Mutating a minibinder against a Sphingomonas Vgr related protein

The binder covers a surface of the Sphingomonas Vgr related protein made largely of loops, with exposed tryptophans and phenylalanines beside a patch rich in arginine and histidine. It has 75 residues, arranged as an N-terminal loop and four helices. Every structure and outcome here is a computational prediction, and none comes from an assay.

Target sequence: MRERPPATPRHRPLSPGETAMLRGVFGEGIDYGRVRIHARRWWFVFPGDRPMAPNGHAYFPGDTHVPDFAAPGVPLWRKAGFVHEGTHLFQWYGLKQWVWVRGPFQRNYDYRLEPGKPFTRYGLEQMGMIAQHYFTLANGGRIPLPYTLADYAPLLPLT

Starting binder: EFDLNGNIEDPEYVREFFESDYGKRFMKNMRRNLKVIKKTGDEEEREEFLEDVEDYPPEIREKFLKAYREVFGEE

The predicted pose of the binder on its target:
Amino acid sequence: MRERPPATPRHRPLSPGETAMLRGVFGEGIDYGRVRIHARRWWFVFPGDRPMAPNGHAYFPGDTHVPDFAAPGVPLWRKAGFVHEGTHLFQWYGLKQWVWVRGPFQRNYDYRLEPGKPFTRYGLEQMGMIAQHYFTLANGGRIPLPYTLADYAPLLPLT
Amino acid sequence: EFDLNGNIEDPEYVREFFESDYGKRFMKNMRRNLKVIKKTGDEEEREEFLEDVEDYPPEIREKFLKAYREVFGEE
């Protein structure tokens, strides 16, 4: 019989590595000290099986949670997913946008980079995908689009 | 239609949201979820709601706390 694992903490602050990882993309656009990471669903969404960052905090239910996304053993795709949710933190803190009310209306993940269009002019999930892809390329990964890291330079990191 | 790109720290924008049809449905869903938390007795989710609300802009926070008090029978 397998022993019951210890309870996952209700929430935790960003680790120093997680803070540095997000700051490398979003600069001072997030109030990092206020962010809490939850290993559970957001109370508003049931059954809630997907990562979300609707309200200035992030929720990683079940196996989507990692104790420290910045840890060396965490694969790049999980770090990039964390950066995607970090975009919603930036939208909340930096842009003062009400992420959870926008979500049902801005569900487009597909984007084309448009010359002269600033990062913040893209849609809710488009910004998340742009940041996720930028982070992936910046860390030696590949993305399913023909863009190079240089194509993202006008957009990210935020200064 | 209601502008979803407004500033959540602007009291007028927040007021307009809660008066909109979407805002009313949003709050109805919130009360439903709070009633589930009350029925199940899930103290962890109840405390998470109250902690999360403390970080919201004041006008949003007050609306959420009012809904909480209505569901849990507190003043």

Each round mutates the working design, the best binder so far, which is replaced only when a variant is predicted to beat it. Mutations are always in the binder.

Round 1. D52→M replaces a helix 3 aspartate that hydrogen bonds to target Y59, and I60→F enlarges a helix 4 residue resting on target W98. The modeled complex suggests that the pair loosens binding. No reliable placement emerges, so the new contacts are unknown. Methionine cannot reproduce the carboxylate's hydrogen bonding and phenylalanine may crowd its site, but either could be responsible.

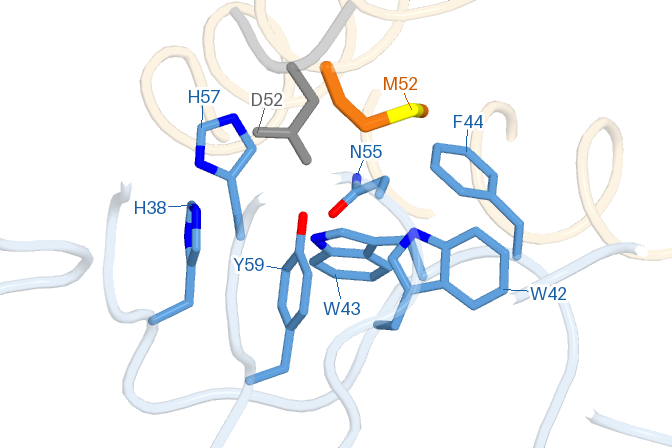
D52→M near target W43, N55 and Y59, with the old side chain gray, the new one orange and target residues blue. Here and below, any dashes link polar atoms that lie close in one sampled model; only those that persist from model to model count as bonds in the text.

Round 2. E51→R changes a helix 3 glutamate that pairs with target R10 and hydrogen bonds to H11, while Y56→R changes a loop tyrosine lying against target N55, W92 and W100. This binder is predicted to underperform the working design, and its position on the target is uncertain. Plausibly R51 repels target R10, or R56 brings charge where a neutral ring fits better.

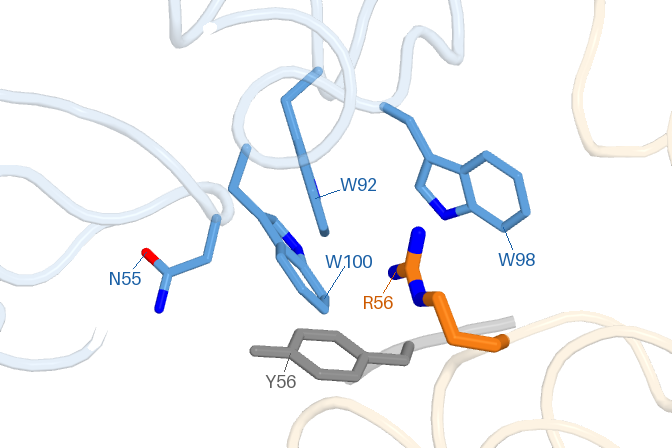
Y56→R with target N55, W92, W98 and W100.

Round 3. F18→L removes a helix 1 ring that touches target W98, and E51→D shortens the partner of target R10 and H11. With the working design as the baseline, predicted affinity stays about level. L18 makes no lasting contact, while D51 keeps the R10 salt bridge without the H11 bond. Binder P57 now meets target W98, perhaps compensating for the missing ring.

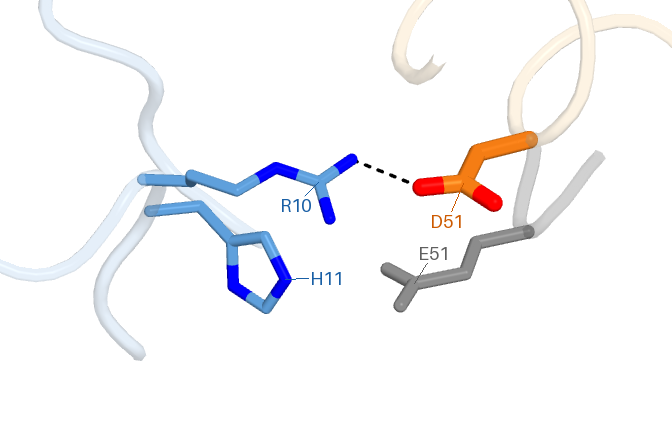
E51→D beside target R10 and H11.

Round 4. M30→A trims a helix 2 side chain lying on target W43 and F44, and E48→D shortens a helix 3 acid bonded to target H38. In the model, the binder is no more or less sticky. A30 still touches both rings, so methionine's length seems dispensable. D48 trades H38 for salt bridges with target R10 and R40.

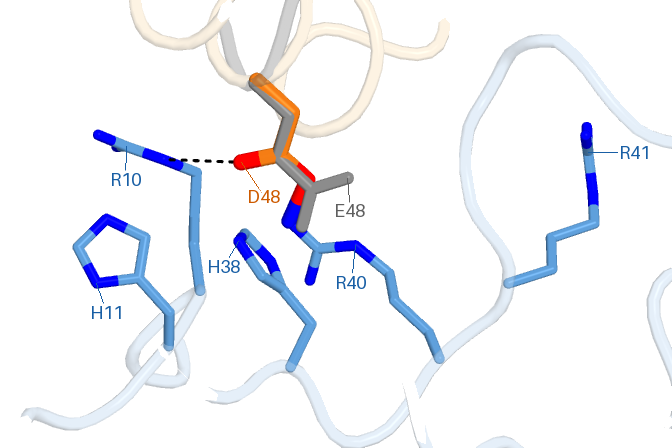
E48→D among target R10, H38 and R40.

Round 5. N33→L replaces a helix 2 asparagine that touches target F44 and hydrogen bonds to its backbone. Y56→W enlarges the ring against target N55, W92 and W100. The pair is expected to leave binding as is. L33 gives up the bond but touches target F44 and F46, and W56 keeps the tyrosine's partners, suggesting room for different rings there.

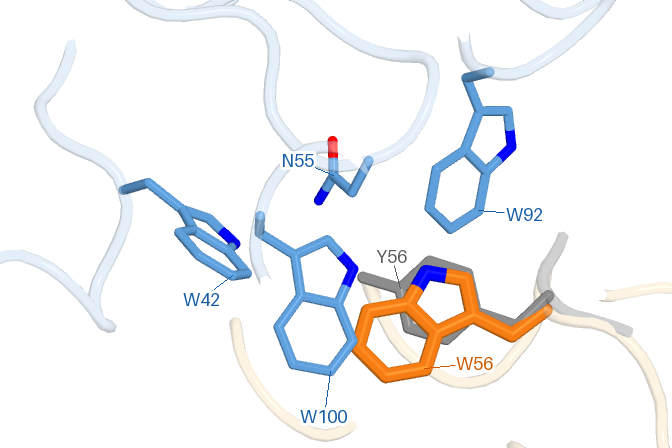
Y56→W with target N55, W92 and W100.

Round 6. G6→Y and N7→D alter the N-terminal loop, where the glycine grazes target K96 and Q97 and the asparagine rests on K96. With these mutations, the binder is predicted to grip about the same. Y6 only brushes the surface, and D7 forms no salt bridge with K96. A large ring or a complementary charge probably adds little unless it is positioned to engage.

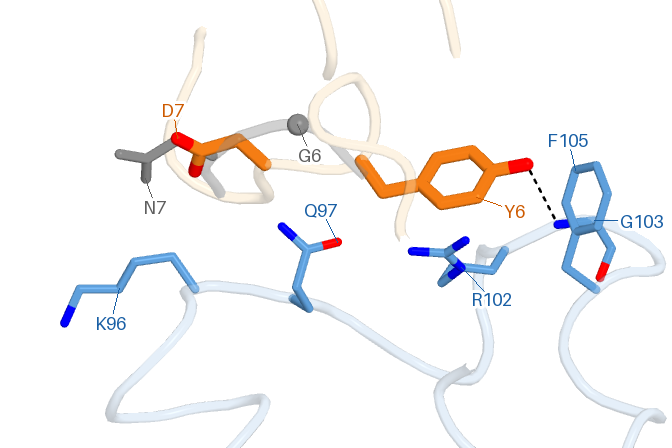
G6→Y and N7→D near target K96, Q97 and R102.

Round 7. Three mutations fall in helix 2: Y22→D at a contact with target F105, M30→R at target W43 and F44, and N33→I at the hydrogen bond to F44's backbone. The modeled complex suggests looser binding, with no dependable arrangement to inspect. Placing charges against an aromatic surface may be costly, though the three effects cannot be separated.

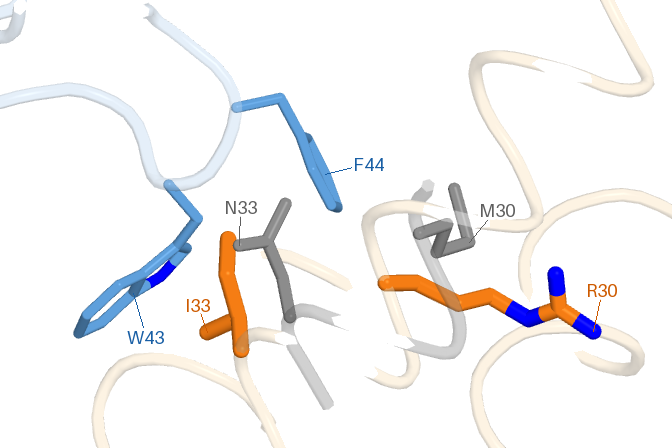
N33→I and M30→R beside target W43 and F44.

Round 8. In helix 2, F26→W enlarges a ring touching target F44, W100 and V101, and N29→R lengthens another contact with F44. Y56→H shrinks the ring on target N55, W92 and W100. This binder is predicted to outbind the working design, and all three mutations carry forward. W26 lies on F44 and W100, R29 stays on F44, and H56 retains W92. The broader indole at 26 may pack better, but the contacts alone do not explain the gain.

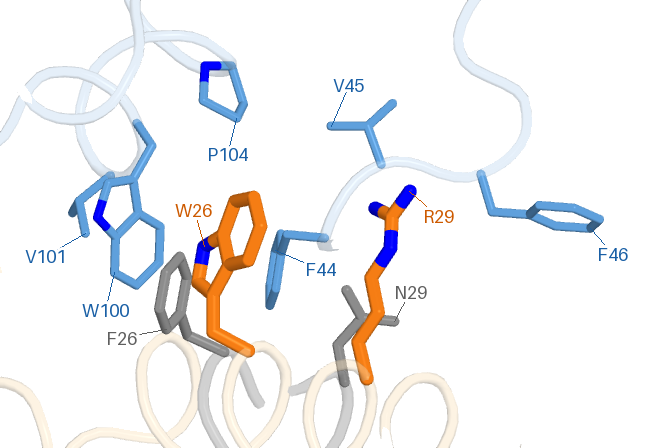
F26→W and N29→R with target F44, W100 and V101.

Round 9. E48→D again shortens the acid bonded to target H38, now with F49→W, which enlarges a helix 3 ring on target W43. Against the working design, predicted affinity falls. D48 pairs with target R10 and R40 and W49 stays on W43, but hydrogen bonds from binder N33 to target F44 and binder D52 to target N55 disappear. Since D48 was tolerated in round 4, the bulkier W49 is the likelier cause.

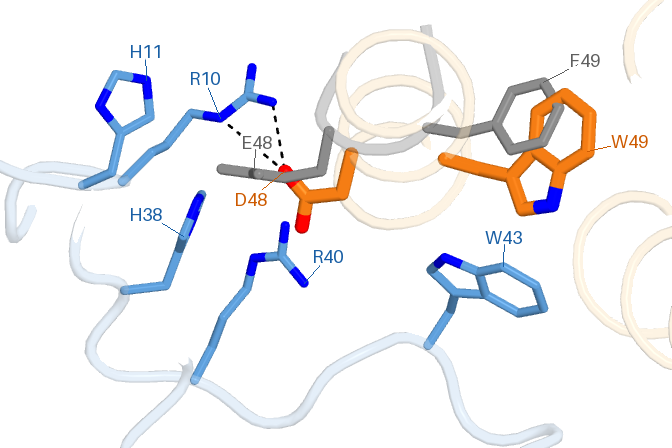
E48→D and F49→W near target R10, R40 and W43.

Round 10. D42→A removes a loop acid paired with target R40, and D55→Q neutralizes a helix 3 acid that pairs with target R34 and bonds to H57. The modeled binder is about as sticky as before. A42 has no stable partner, and Q55 only skims target N55, H57 and W92. These salt bridges may be too exposed to water to contribute much.

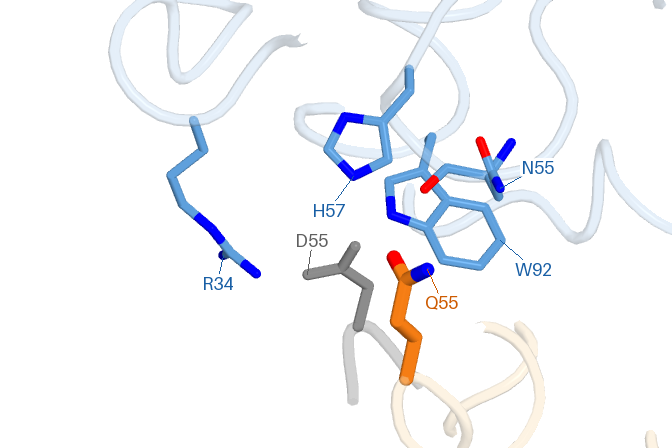
D55→Q with target R34, N55, H57 and W92.

Round 11. L4→P changes an N-terminal loop residue now resting on target R102, and Y13→Q removes a helix 1 ring from target W98. The pair is expected to improve binding and joins the working design. P4 lies on target F105, Q13 has no steady contact, and binder F2 settles onto target V101 and F105. Proline restricts the backbone and may hold the loop in a useful shape, although Q13 could also contribute.

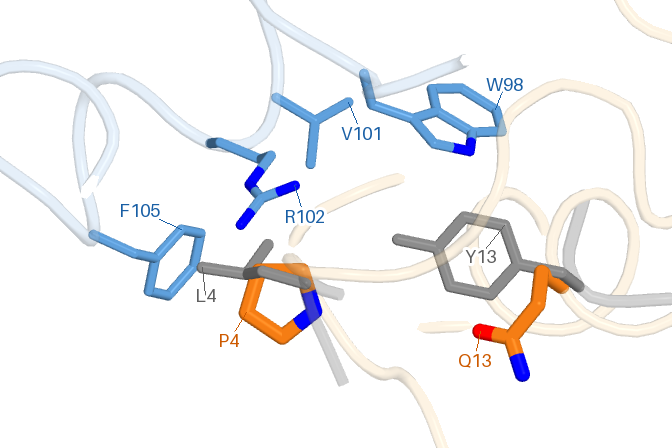
L4→P and Y13→Q near target W98, R102 and F105.

Round 12. F2→Y adds a hydroxyl to the loop ring on target V101 and F105, and E51→Q removes the charge from the partner of target R10 and H11. This binder is predicted to grip far worse. Y2 loses F105, while Q51 loses the salt bridge and merely grazes H11. The hydroxyl may suit the nonpolar patch poorly, R10 may need its countercharge, or both.

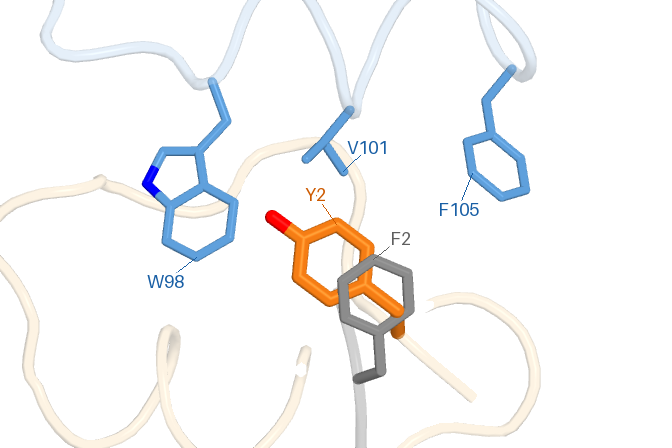
F2→Y beside target W98, V101 and F105.

Round 13. G6→S adds a small polar side chain where the loop skims target K96, Q97 and W98, and V14→I enlarges a helix 1 contact with W98. The modeled complex suggests tighter binding, so both are kept. S6 hydrogen bonds to W98, I14 remains against it, and binder F2 joins them, although binder N5 lets go of target R102. A closer fit around W98 is a likely explanation, with serine making a bond that tyrosine did not in round 6.

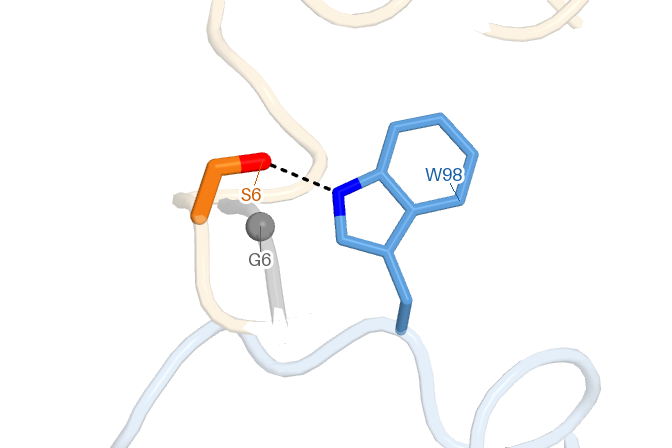
G6→S next to target W98.

Round 14. W26→K replaces the ring now lying on target W42 and W100, and E48→N neutralizes an acid now paired with target R10 and R40. This binder is predicted to underperform the working design by a wide margin. K26 touches target F44 instead, and N48 holds the arginines by hydrogen bonds rather than salt bridges. Binder F2 and S6 also lose target W98, so the disturbance appears to spread to the N-terminal loop.

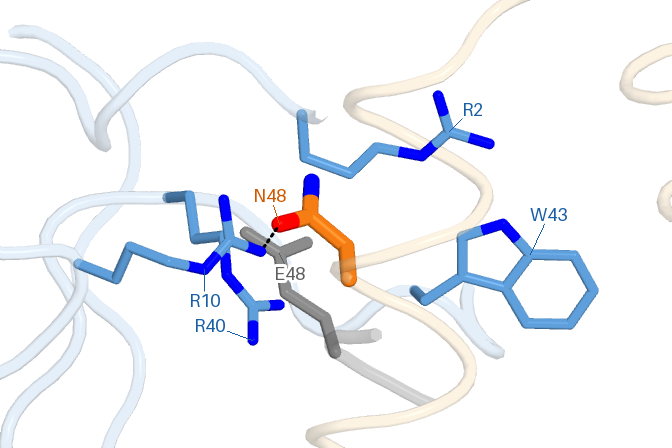
E48→N with target R10, R40 and W43.

Round 15. W26→F restores the original ring at the contact with target W42 and W100, and E48→D shortens the partner of target R10 and R40. Relative to the working design, predicted affinity drops sharply. D48 preserves the salt bridges, whereas F26 touches F44 and W100 but misses W42, and binder F2 and S6 again leave target W98. Together with round 14, this points toward tryptophan at 26, though neither round changes it alone.

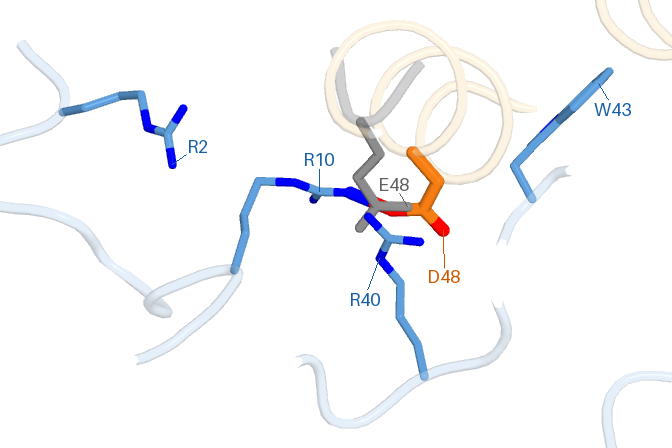
E48→D with target R10, R40 and W43.

Round 16. D3→E and P4→G alter loop residues that lightly touch target W98, and in the proline's case V101. E51→D shortens an acid currently bonded to target H11. In the model, the binder becomes less sticky. It shifts on the target, leaving E3 and G4 grazing target R102, while D51 pairs with R10 and binder F2 loses target W98. As D51 was tolerated in round 3, glycine's flexibility is a reasonable suspect.

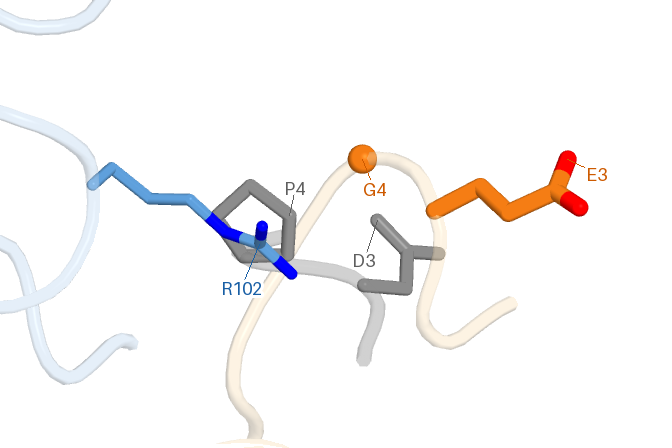
P4→G and D3→E near target R102, with the old binder overlaid on the new pose.

Round 17. I8→M changes a loop residue that touches target W92, K96, W98 and W100 and bonds to K96 backbone to backbone. H56→F replaces a ring that rests on and hydrogen bonds to target W100. The pair is expected to improve binding and carries forward. M8 keeps all but the W100 contact, and F56 spans N55, W92 and W100. Binder P4 gains a backbone bond to target W98, and binder N5 bonds to target Q97 and Y122. Better nonpolar packing may help seat the loop, but neither mutation can claim sole credit.

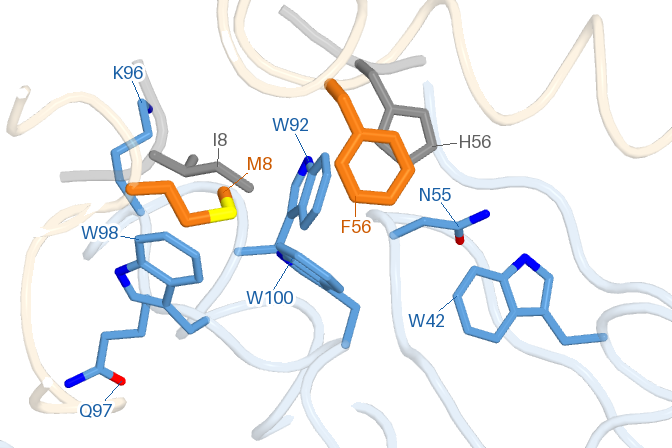
I8→M and H56→F among target W92, K96, W98 and W100.

Round 18. N33→Y enlarges a residue now barely reaching target F44, V45 and F46, and E48→D shortens an acid paired with target R40. With these, the binder is predicted to grip about the same, so the working design stands. Y33 lies on target W43 and F44, and D48 adds a salt bridge to R10. The extra contacts bring no evident gain, and the model does not show why.

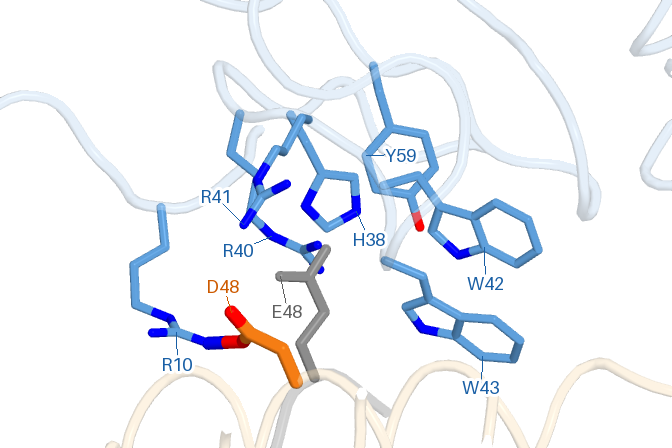
E48→D near target R10, R40 and W43.

The best design overall comes from round 17 and carries L4→P, G6→S, I8→M, Y13→Q, V14→I, F26→W, N29→R and Y56→F. It is predicted to bind far better than the starting binder, with a confidently modeled interface.

Final binder: EFDPNSNMEDPEQIREFFESDYGKRWMKRMRRNLKVIKKTGDEEEREEFLEDVEDFPPEIREKFLKAYREVFGEE

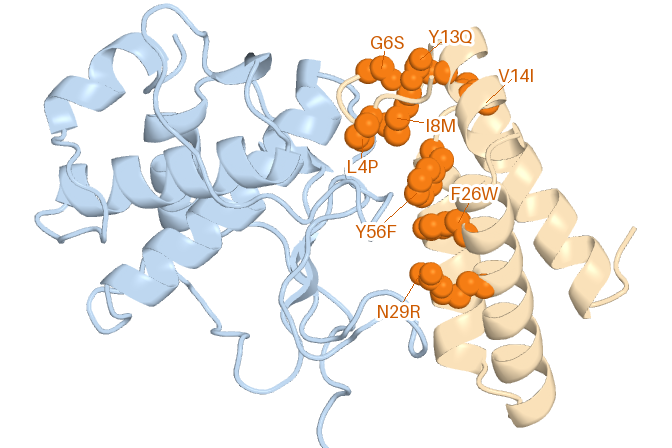
The whole final complex, with the target pale blue, the binder pale orange and side chains that differ from the start as orange spheres.

The predictions favor a binder that surrounds target W92, W98 and W100 with nonpolar side chains. Binder F2, M8, I14, F17 and I60 cover W98, while W26, F56 and F64 meet W100. Tryptophan is preferred at 26, and position 56 accepts several rings, with phenylalanine in the best design. Binder Y22 covers target V101 and F105, and M30 and F49 rest on target W43.

They also favor an N-terminal loop with proline at 4 and serine at 6, hydrogen bonded along target K96 to W98. On helix 3, acids at 45, 47, 48 and 51 answer target R10 and R40, and D52 anchors hydrogen bonds to target W42, W43, N55 and Y59. Positions 18, 33, 42 and 55 look more forgiving.

The changes to avoid, each seen only alongside other mutations, are new charges against the target's aromatic surface, loss of the acid at 51 or 52, a smaller residue at 26, glycine at 4, and extra bulk at 2, 49 or 60.